# A minibinder against anaerobic ribonucleoside-triphosphate reductase-activating protein

The binder covers a surface of strands and loops on anaerobic ribonucleoside-triphosphate reductase-activating protein, where aromatic side chains lie among acidic ones and stretches of exposed backbone. All structures and binding outcomes described here are computed rather than measured.

Target sequence: MISVIKIVEDTTVDGPGFRTTVYAAGCPNACPGCHNPQSWDIGAGTLMTTEEIMRVIRADEFADVTFSGGDPMFQPEGFAELAEAVKRETGKNIWCYTGYKFERLRHDRRQAELLQYIDVLVDGPYVESLRDRDVLFRGSRNQRLIDVQASLREGEVVLYAQ

Starting binder sequence: SVREDINRIISDPRLSNFEKARAIFAVLMRYFPGLGYVGRPGIASSKKETREEAISALREAAKAIGDPKVERYIQKIIRHLQ

The predicted pose of the binder on its target:
């Protein structure tokens, strides 16, 4: 079960191509300038099963998957179940947005489990003073695009190329 | 040019129709980075002539590939450029 604000099909701003984006409820950070302050409360979402979410994901053969919204890493067990199903049933690419840093996620068992299914992690909190309209798929310059599978193999952060 | 890059993709016999559709989107992101941004407008600030050339090339690509699923994918791109 995941507390979900919304699922949006055909997003273009949350990773390459058209994607199905799952917007999680709940975020541990109340950042000034946050674009979605209503998503900080995990109770603001609707509880959805993995199967209910997978029906939306399967509906578009071409669209890959993005986890975003509040912070998917605030619901790591639910998103790990979903991510496993996405990989097993569809093989689709998964991007994940988080305010946590990659290095921190590896130290929590449940967040590390979710991380294993992620292809690209956009990590780091949004910082309004570092806002940069010219960078793709990031809201502020401090955020990184991380090739998660390469990083796990190498034992150090490998940035997503291009 | 955007047309040349799209035509190179169409002509590549190694790409499946699905791979062509995704490669075309990637080309469009290079010419129109606003496709990757919410709210403020790479698209709105792009030259009208360049958008019109891209839309024309996209329509030709959809016809040349001839796959209904790719056609729908390309129409989504066109809607974002208009």
């Amino acid at each position: 079960m995941i507390s979900v604000i919304k699922i949006v099909e055909d997003t273009t701003v949350d990773g390459p191509g058209f994607r199905t984006t799952v917007y999680a409820a709940g975020c541990p950070n109340a950042c000034p300038g946050c674009h979605n302050p209503q998503s900080w409360d995990i109770g603001a979402g609707t509880l959805m099963t993995t199967e209910e979410i997978m029906r939306v994901i399967r509906a578009d053969e071409f669209a890959d998957v993005t986890f975003s919204g509040g912070d998917p890493m605030f619901q790591p067990e639910g998103f790990a179940e979903l991510a496993e199903a996405v990989k097993r049933e569809t093989g689709k690419n998964i991007w994940c947005y988080t305010g946590y840093k990659f290095e921190r996620l590896r130290h929590d068992r449940r967040q590390a489990e979710l991380l294993q299914y992620i292809d690209v992690l956009v990590d780091g909190p949004y910082v309004e003073s570092l806002r940069d309209r010219d960078v793709l798929f990031r809201g502020s310059r401090n955020q990184r695009l991380i090739d998660v599978q390469a990083s796990l193999r190498e034992g150090e952060v490998v940035l997503y190329a291009q | 040019s955007v047309r040349e890059d799209i035509n190179r993709i169409i002509s590549d016999p190694r790409l499946s129709n699905f791979e062509k559709a995704r490669a075309i989107f990637a080309v469009l992101m290079r010419y129109f980075p606003g496709l990757g941004y919410v709210g403020r407008p790479g698209i709105a600030s792009s030259k009208k002539e360049t958008r019109e050339e891209a839309i024309s090339a996209l329509r030709e690509a959809a016809k040349a590939i001839g796959d209904p699923k790719v056609e729908r994918y390309i129409q989504k791109i066109i809607r974002h450029l208009q």

At the start, the binder's helices 2 and 5 lie against target Phe18 and Phe62, while a binder loop reaches target Thr12 and the stretch around Arg133.

## The binder loop and neighbouring helix 2

Trial 1 combines L35R and Y37G, and predicted binding stays about the same. In the starting design, binder Leu35 makes a backbone hydrogen bond to target Thr12, and binder Tyr37 lies against target Arg133, Asp134 and Leu136, hydrogen bonding to the Arg133 backbone. The variant cannot be placed reliably, so its contacts are unknown. Neither mutation is kept.

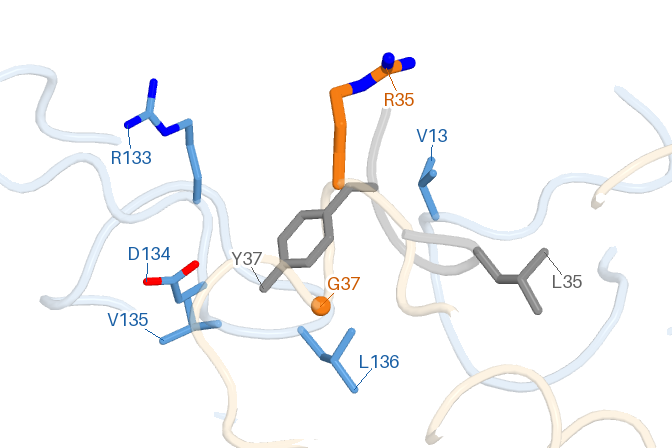
L35R and Y37G laid onto the earlier design's pose near target Val13, Arg133, Asp134 and Leu136, with old side chains in gray, new ones in orange and target residues in blue. In every panel, a dashed line is a polar contact in that particular model; the text follows the consensus of the predictions, so the two can differ.

Trial 2, F25Y, is expected to neither help nor hurt. Binder Phe25 rests on target Thr12, Gly17 and Phe18. Tyrosine adds a hydroxyl to the ring, but the model is too uncertain to show where it goes. The starting design remains the running best.

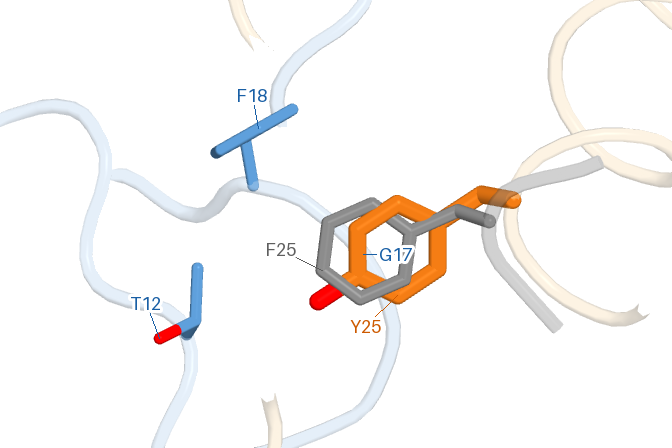
F25Y beside target Thr12, Gly17 and Phe18.

Trial 3 makes Y37Q, which is predicted to bind more tightly and becomes the running best. Glutamine gives up the tyrosine's packing and hydrogen bond and only grazes target Val13 and Arg133. Elsewhere, binder Arg22 gains a hydrogen bond to the backbone of target Pro16. The local contacts do not explain the gain, though a slimmer loop residue may let helix 2 settle differently.

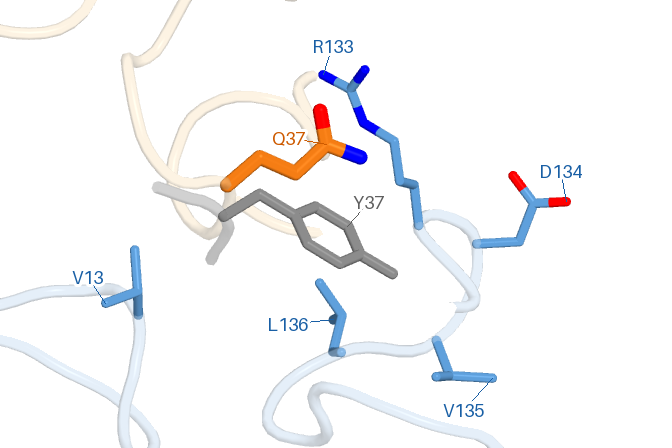
Y37Q near target Val13, Arg133, Asp134 and Leu136.

## The helices over the aromatic and acidic patch

Trial 4, K76F, is expected to hurt greatly and is dropped. On helix 5, binder Lys76 lies along target Asp10 and Phe18 and forms salt bridges with target Asp10 and Asp60. The variant has no dependable pose, but phenylalanine cannot pair with either carboxylate, a likely reason for the loss.

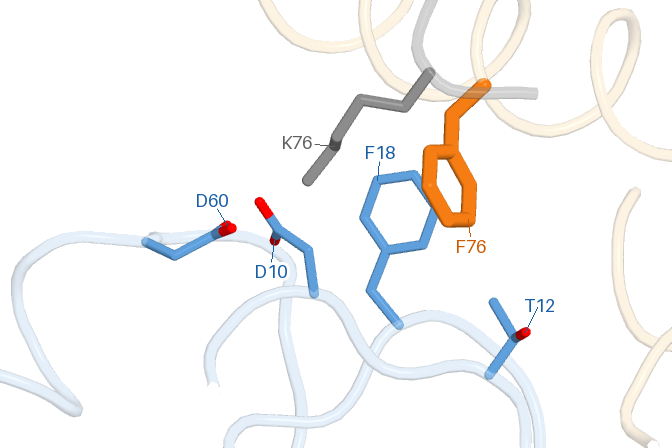
K76F among target Asp10, Thr12, Phe18 and Asp60.

With H80W in trial 5, the design is predicted to bind more weakly. Binder His80, a turn further along helix 5, touches target Phe18. Tryptophan may be too bulky here, although its placement is unresolved. The histidine stays.

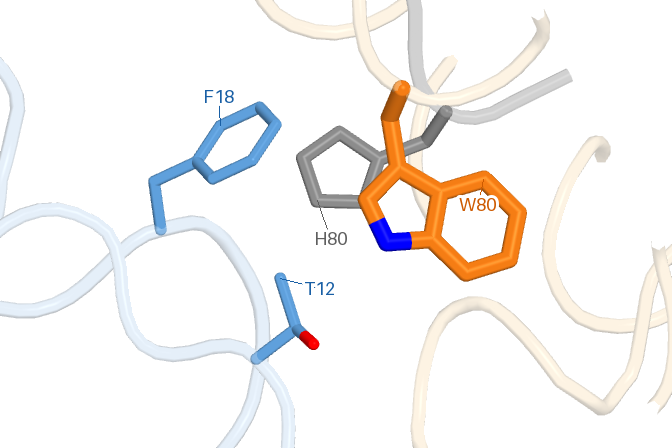
H80W next to target Thr12 and Phe18.

Trial 6 introduces F18Y in the binder's helix 2, and the variant is predicted to bind much more tightly. The ring still sits against target Phe62 and now also hydrogen bonds to target Asp64. Binder Tyr73 gains a hydrogen bond to the backbone of target Phe18, while binder Arg22 loses its bond to target Pro16. Tyrosine probably suits this spot because it offers a ring to the aromatic neighbour and a donor to the acidic one. F18Y joins Y37Q in the running best.

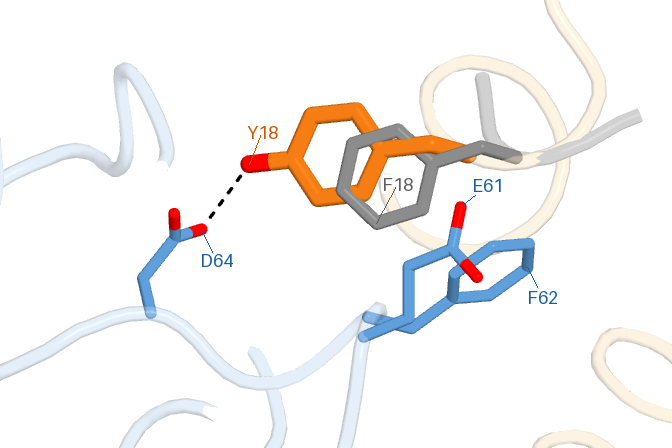
Binder mutation F18Y beside target Glu61, Phe62 and Asp64.

Trial 7 tests K69F, for which much weaker binding is predicted. Binder Lys69, on helix 5, contacts target Glu61 and Phe62 and forms a salt bridge with the glutamate. No trustworthy arrangement emerges for the variant, but a ring seems a poor substitute for the charge, even with an aromatic partner nearby. The lysine is retained.

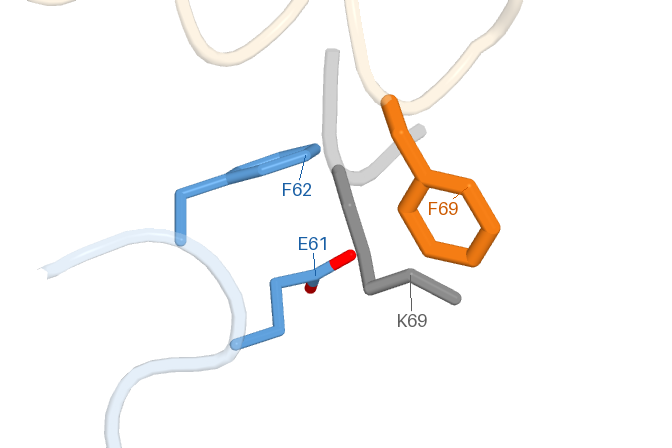
K69F near target Glu61 and Phe62.

## Around the target's Val13 and Glu61 loops

In trial 8, V38P leaves predicted binding essentially unchanged. Binder Val38 leans on target Val13, and proline does the same. Restricting the loop backbone brings no evident benefit by itself, so the running best stands.

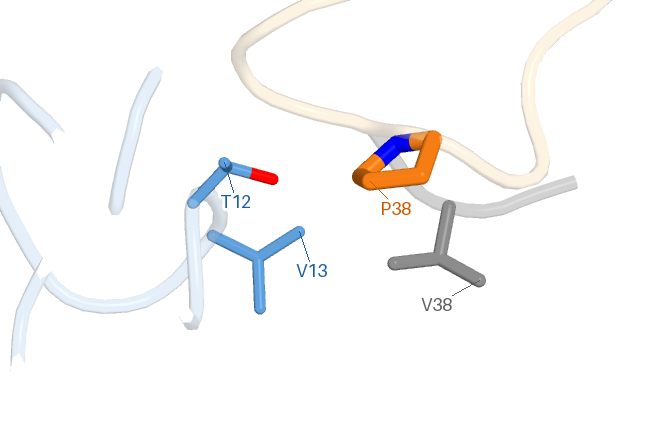
V38P beside target Thr12 and Val13.

Trial 9, K69V, is expected to hurt badly and is set aside. Valine is short and uncharged, so it cannot reproduce the salt bridge from binder Lys69 to target Glu61, and its own contacts are uncertain. With both a large and a small hydrophobic residue faring poorly, the missing charge is the simplest inference.

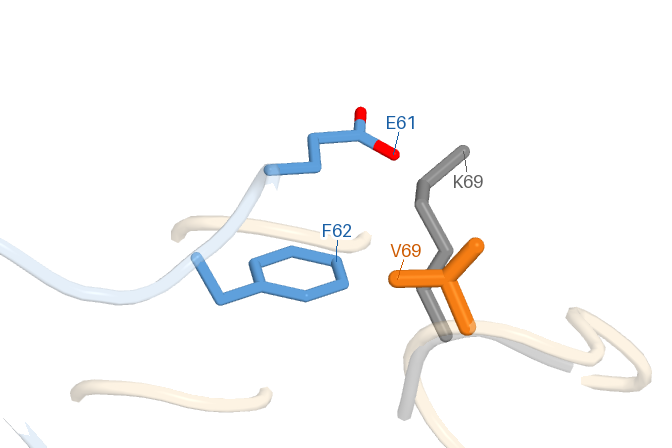
K69V near target Glu61 and Phe62.

Trial 10 pairs F25H with V38P, and together they are expected to help. Binder His25 keeps the phenylalanine's contacts with target Gly17 and Phe18 but leaves Thr12, and binder Pro38 stays against target Val13. Hydrogen bonding to target Thr12 passes from binder Leu35 to binder Gly36 and Gln37, while binder Arg22 gains contact with target Gly17.

The rearranged loop may account for the gain. V38P alone is neutral and F25H is not tried alone, so the benefit could come from the histidine or from the combination. Both are carried forward.

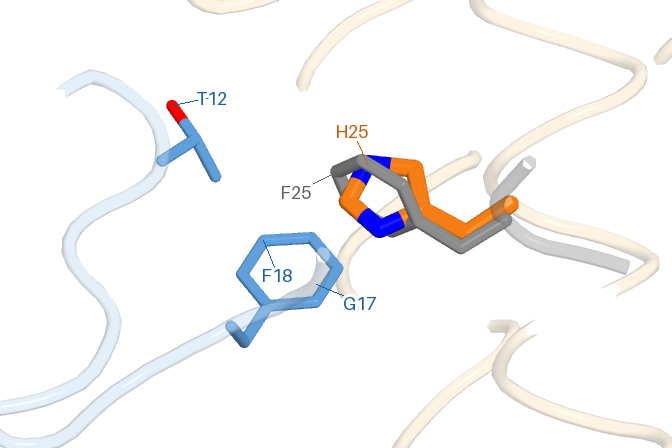
F25H beside target Thr12, Gly17 and Phe18.

## Around target Phe18 and Asp64

Trial 11 makes I77L, which is predicted to bind more tightly and enters the running best. Both side chains meet target Phe18, and binder Tyr73 loses its hydrogen bond to that residue's backbone, so the contacts offer no clear explanation. Leucine's shape or its greater preference for helices may contribute.

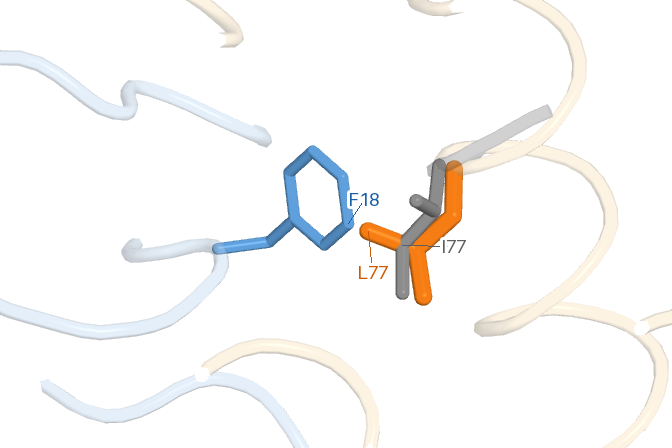
I77L next to target Phe18.

In trial 12, the K76L variant is predicted to bind far more weakly and is discarded. Its pose is unreliable. Leucine could in principle imitate the lysine's packing against target Phe18, but it cannot form the salt bridges to target Asp10 and Asp60. As with K76F, hydrophobic surface appears insufficient.

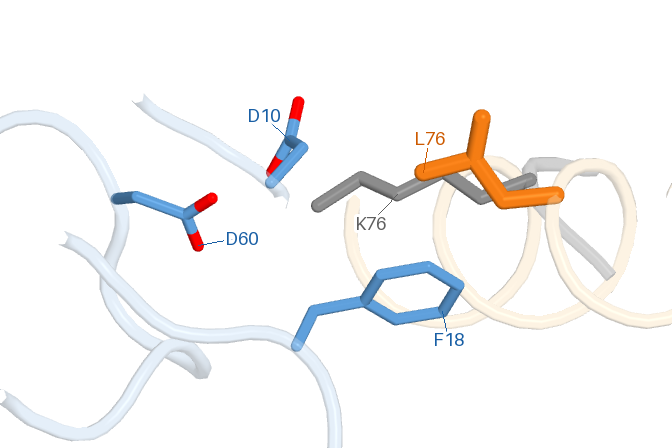
K76L among target Asp10, Phe18 and Asp60.

Trial 13, R22M, is expected to hurt. On helix 2, binder Arg22 lies over target Pro16 and Gly17 and pairs with target Asp64, despite the nearby positive charge of target Arg19. Methionine preserves the packing, and binder Tyr73 regains its bond to the backbone of target Phe18, but the salt bridge is gone. That bridge seems worth more than relief from the like charge, and the arginine stays.

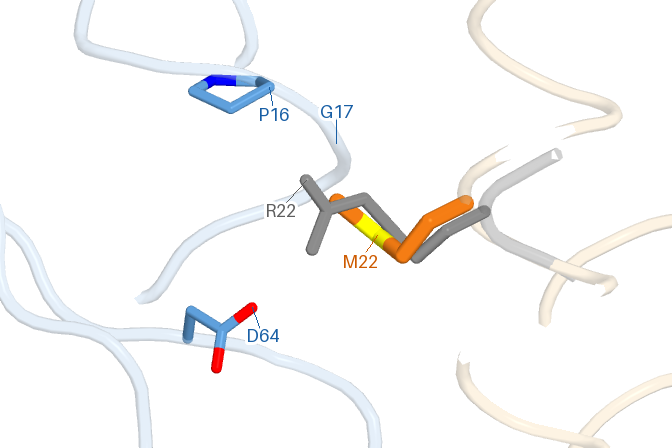
R22M beside target Pro16, Gly17 and Asp64.

Trial 14 combines Y18L and G36P, and predicted binding is much weaker. Leucine lacks the ring and hydroxyl that binder Tyr18 presents to target Phe62 and Asp64. Proline constrains the backbone where binder Gly36 hydrogen bonds to target Thr12. The variant cannot be positioned with confidence, and either mutation or both could be responsible. Neither is adopted.

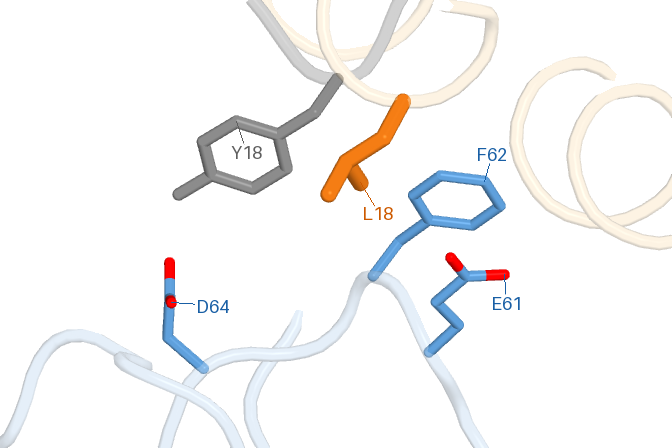
Binder mutation Y18L near target Glu61, Phe62 and Asp64.

Trial 15, L77E, is expected to hurt severely. Glutamate still touches target Phe18, and new contacts appear: binder Asn17 meets target Phe62, and binder His25 and Arg40 hydrogen bond to the backbones of target Gly17 and Asp134, respectively. However, binder Arg22 comes away from target Pro16 and Gly17, and binder His25 from target Phe18. A carboxylate against an aromatic ring on an acidic surface is probably costly. The running best keeps leucine.

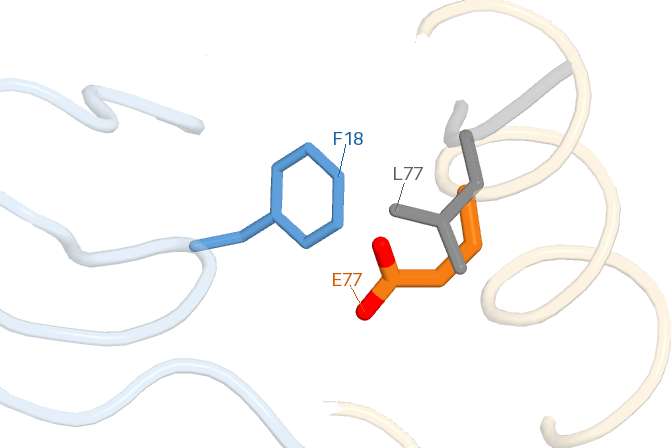
L77E next to target Phe18.

With R22E in trial 16, the design is predicted to bind much more weakly, and the mutation is not kept. Binder Glu22 finds no lasting partner, and the binder shifts. Binder Tyr18 loses its hydrogen bond to target Asp64, and binder Ala21 and Met29 leave target Phe62 and Leu136, respectively. New contacts from binder Met29 and Leu35 to target Thr12, and a salt bridge from binder Arg72 to target Glu61, do not compensate. Replacing attraction to target Asp64 with repulsion would explain why glutamate fares worse than neutral methionine.

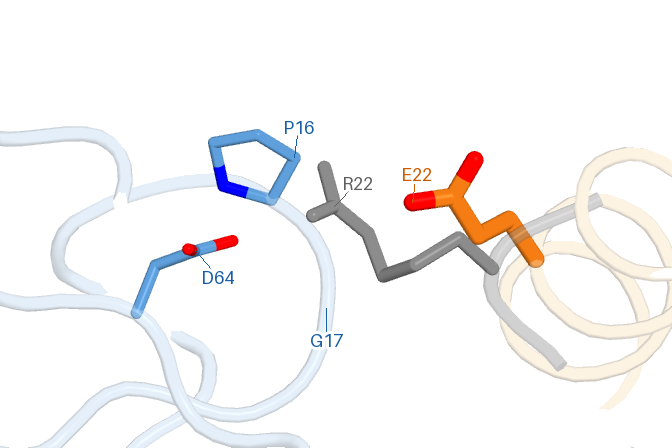
R22E with target Pro16, Gly17 and Asp64.

## The whole interface

The overall best design carries F18Y, F25H, Y37Q, V38P and I77L. It is predicted to bind much more tightly than the starting design, and its interface is modelled with confidence.

Final binder sequence: SVREDINRIISDPRLSNYEKARAIHAVLMRYFPGLGQPGRPGIASSKKETREEAISALREAAKAIGDPKVERYIQKLIRHLQ

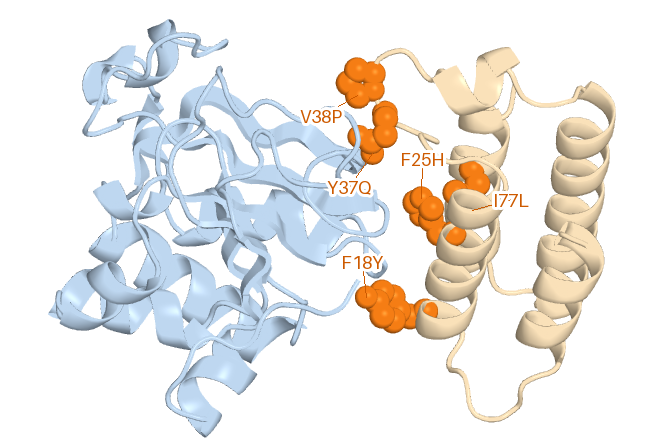
The whole final complex, with the target in pale blue, the binder in pale orange and side chains that differ from the start as orange spheres.

The predictions favor a binder that covers target Phe18 and Phe62 while pairing with the acids around them. On helix 5, that means binder Lys69 facing target Glu61 and binder Lys76 facing target Asp10 and Asp60, with binder Tyr73, Leu77 and His80 surrounding target Phe18. On helix 2, they favor tyrosine at position 18 and arginine at 22, both engaging target Asp64. In and beside the binder loop, glutamine is preferred to tyrosine at 37, and His25 and Pro38 are supported as a pair.

The changes to avoid in the binder are hydrophobic replacements for either lysine, loss or reversal of the charge at 22, an acid at 77, tryptophan at 80, and Y18L together with G36P.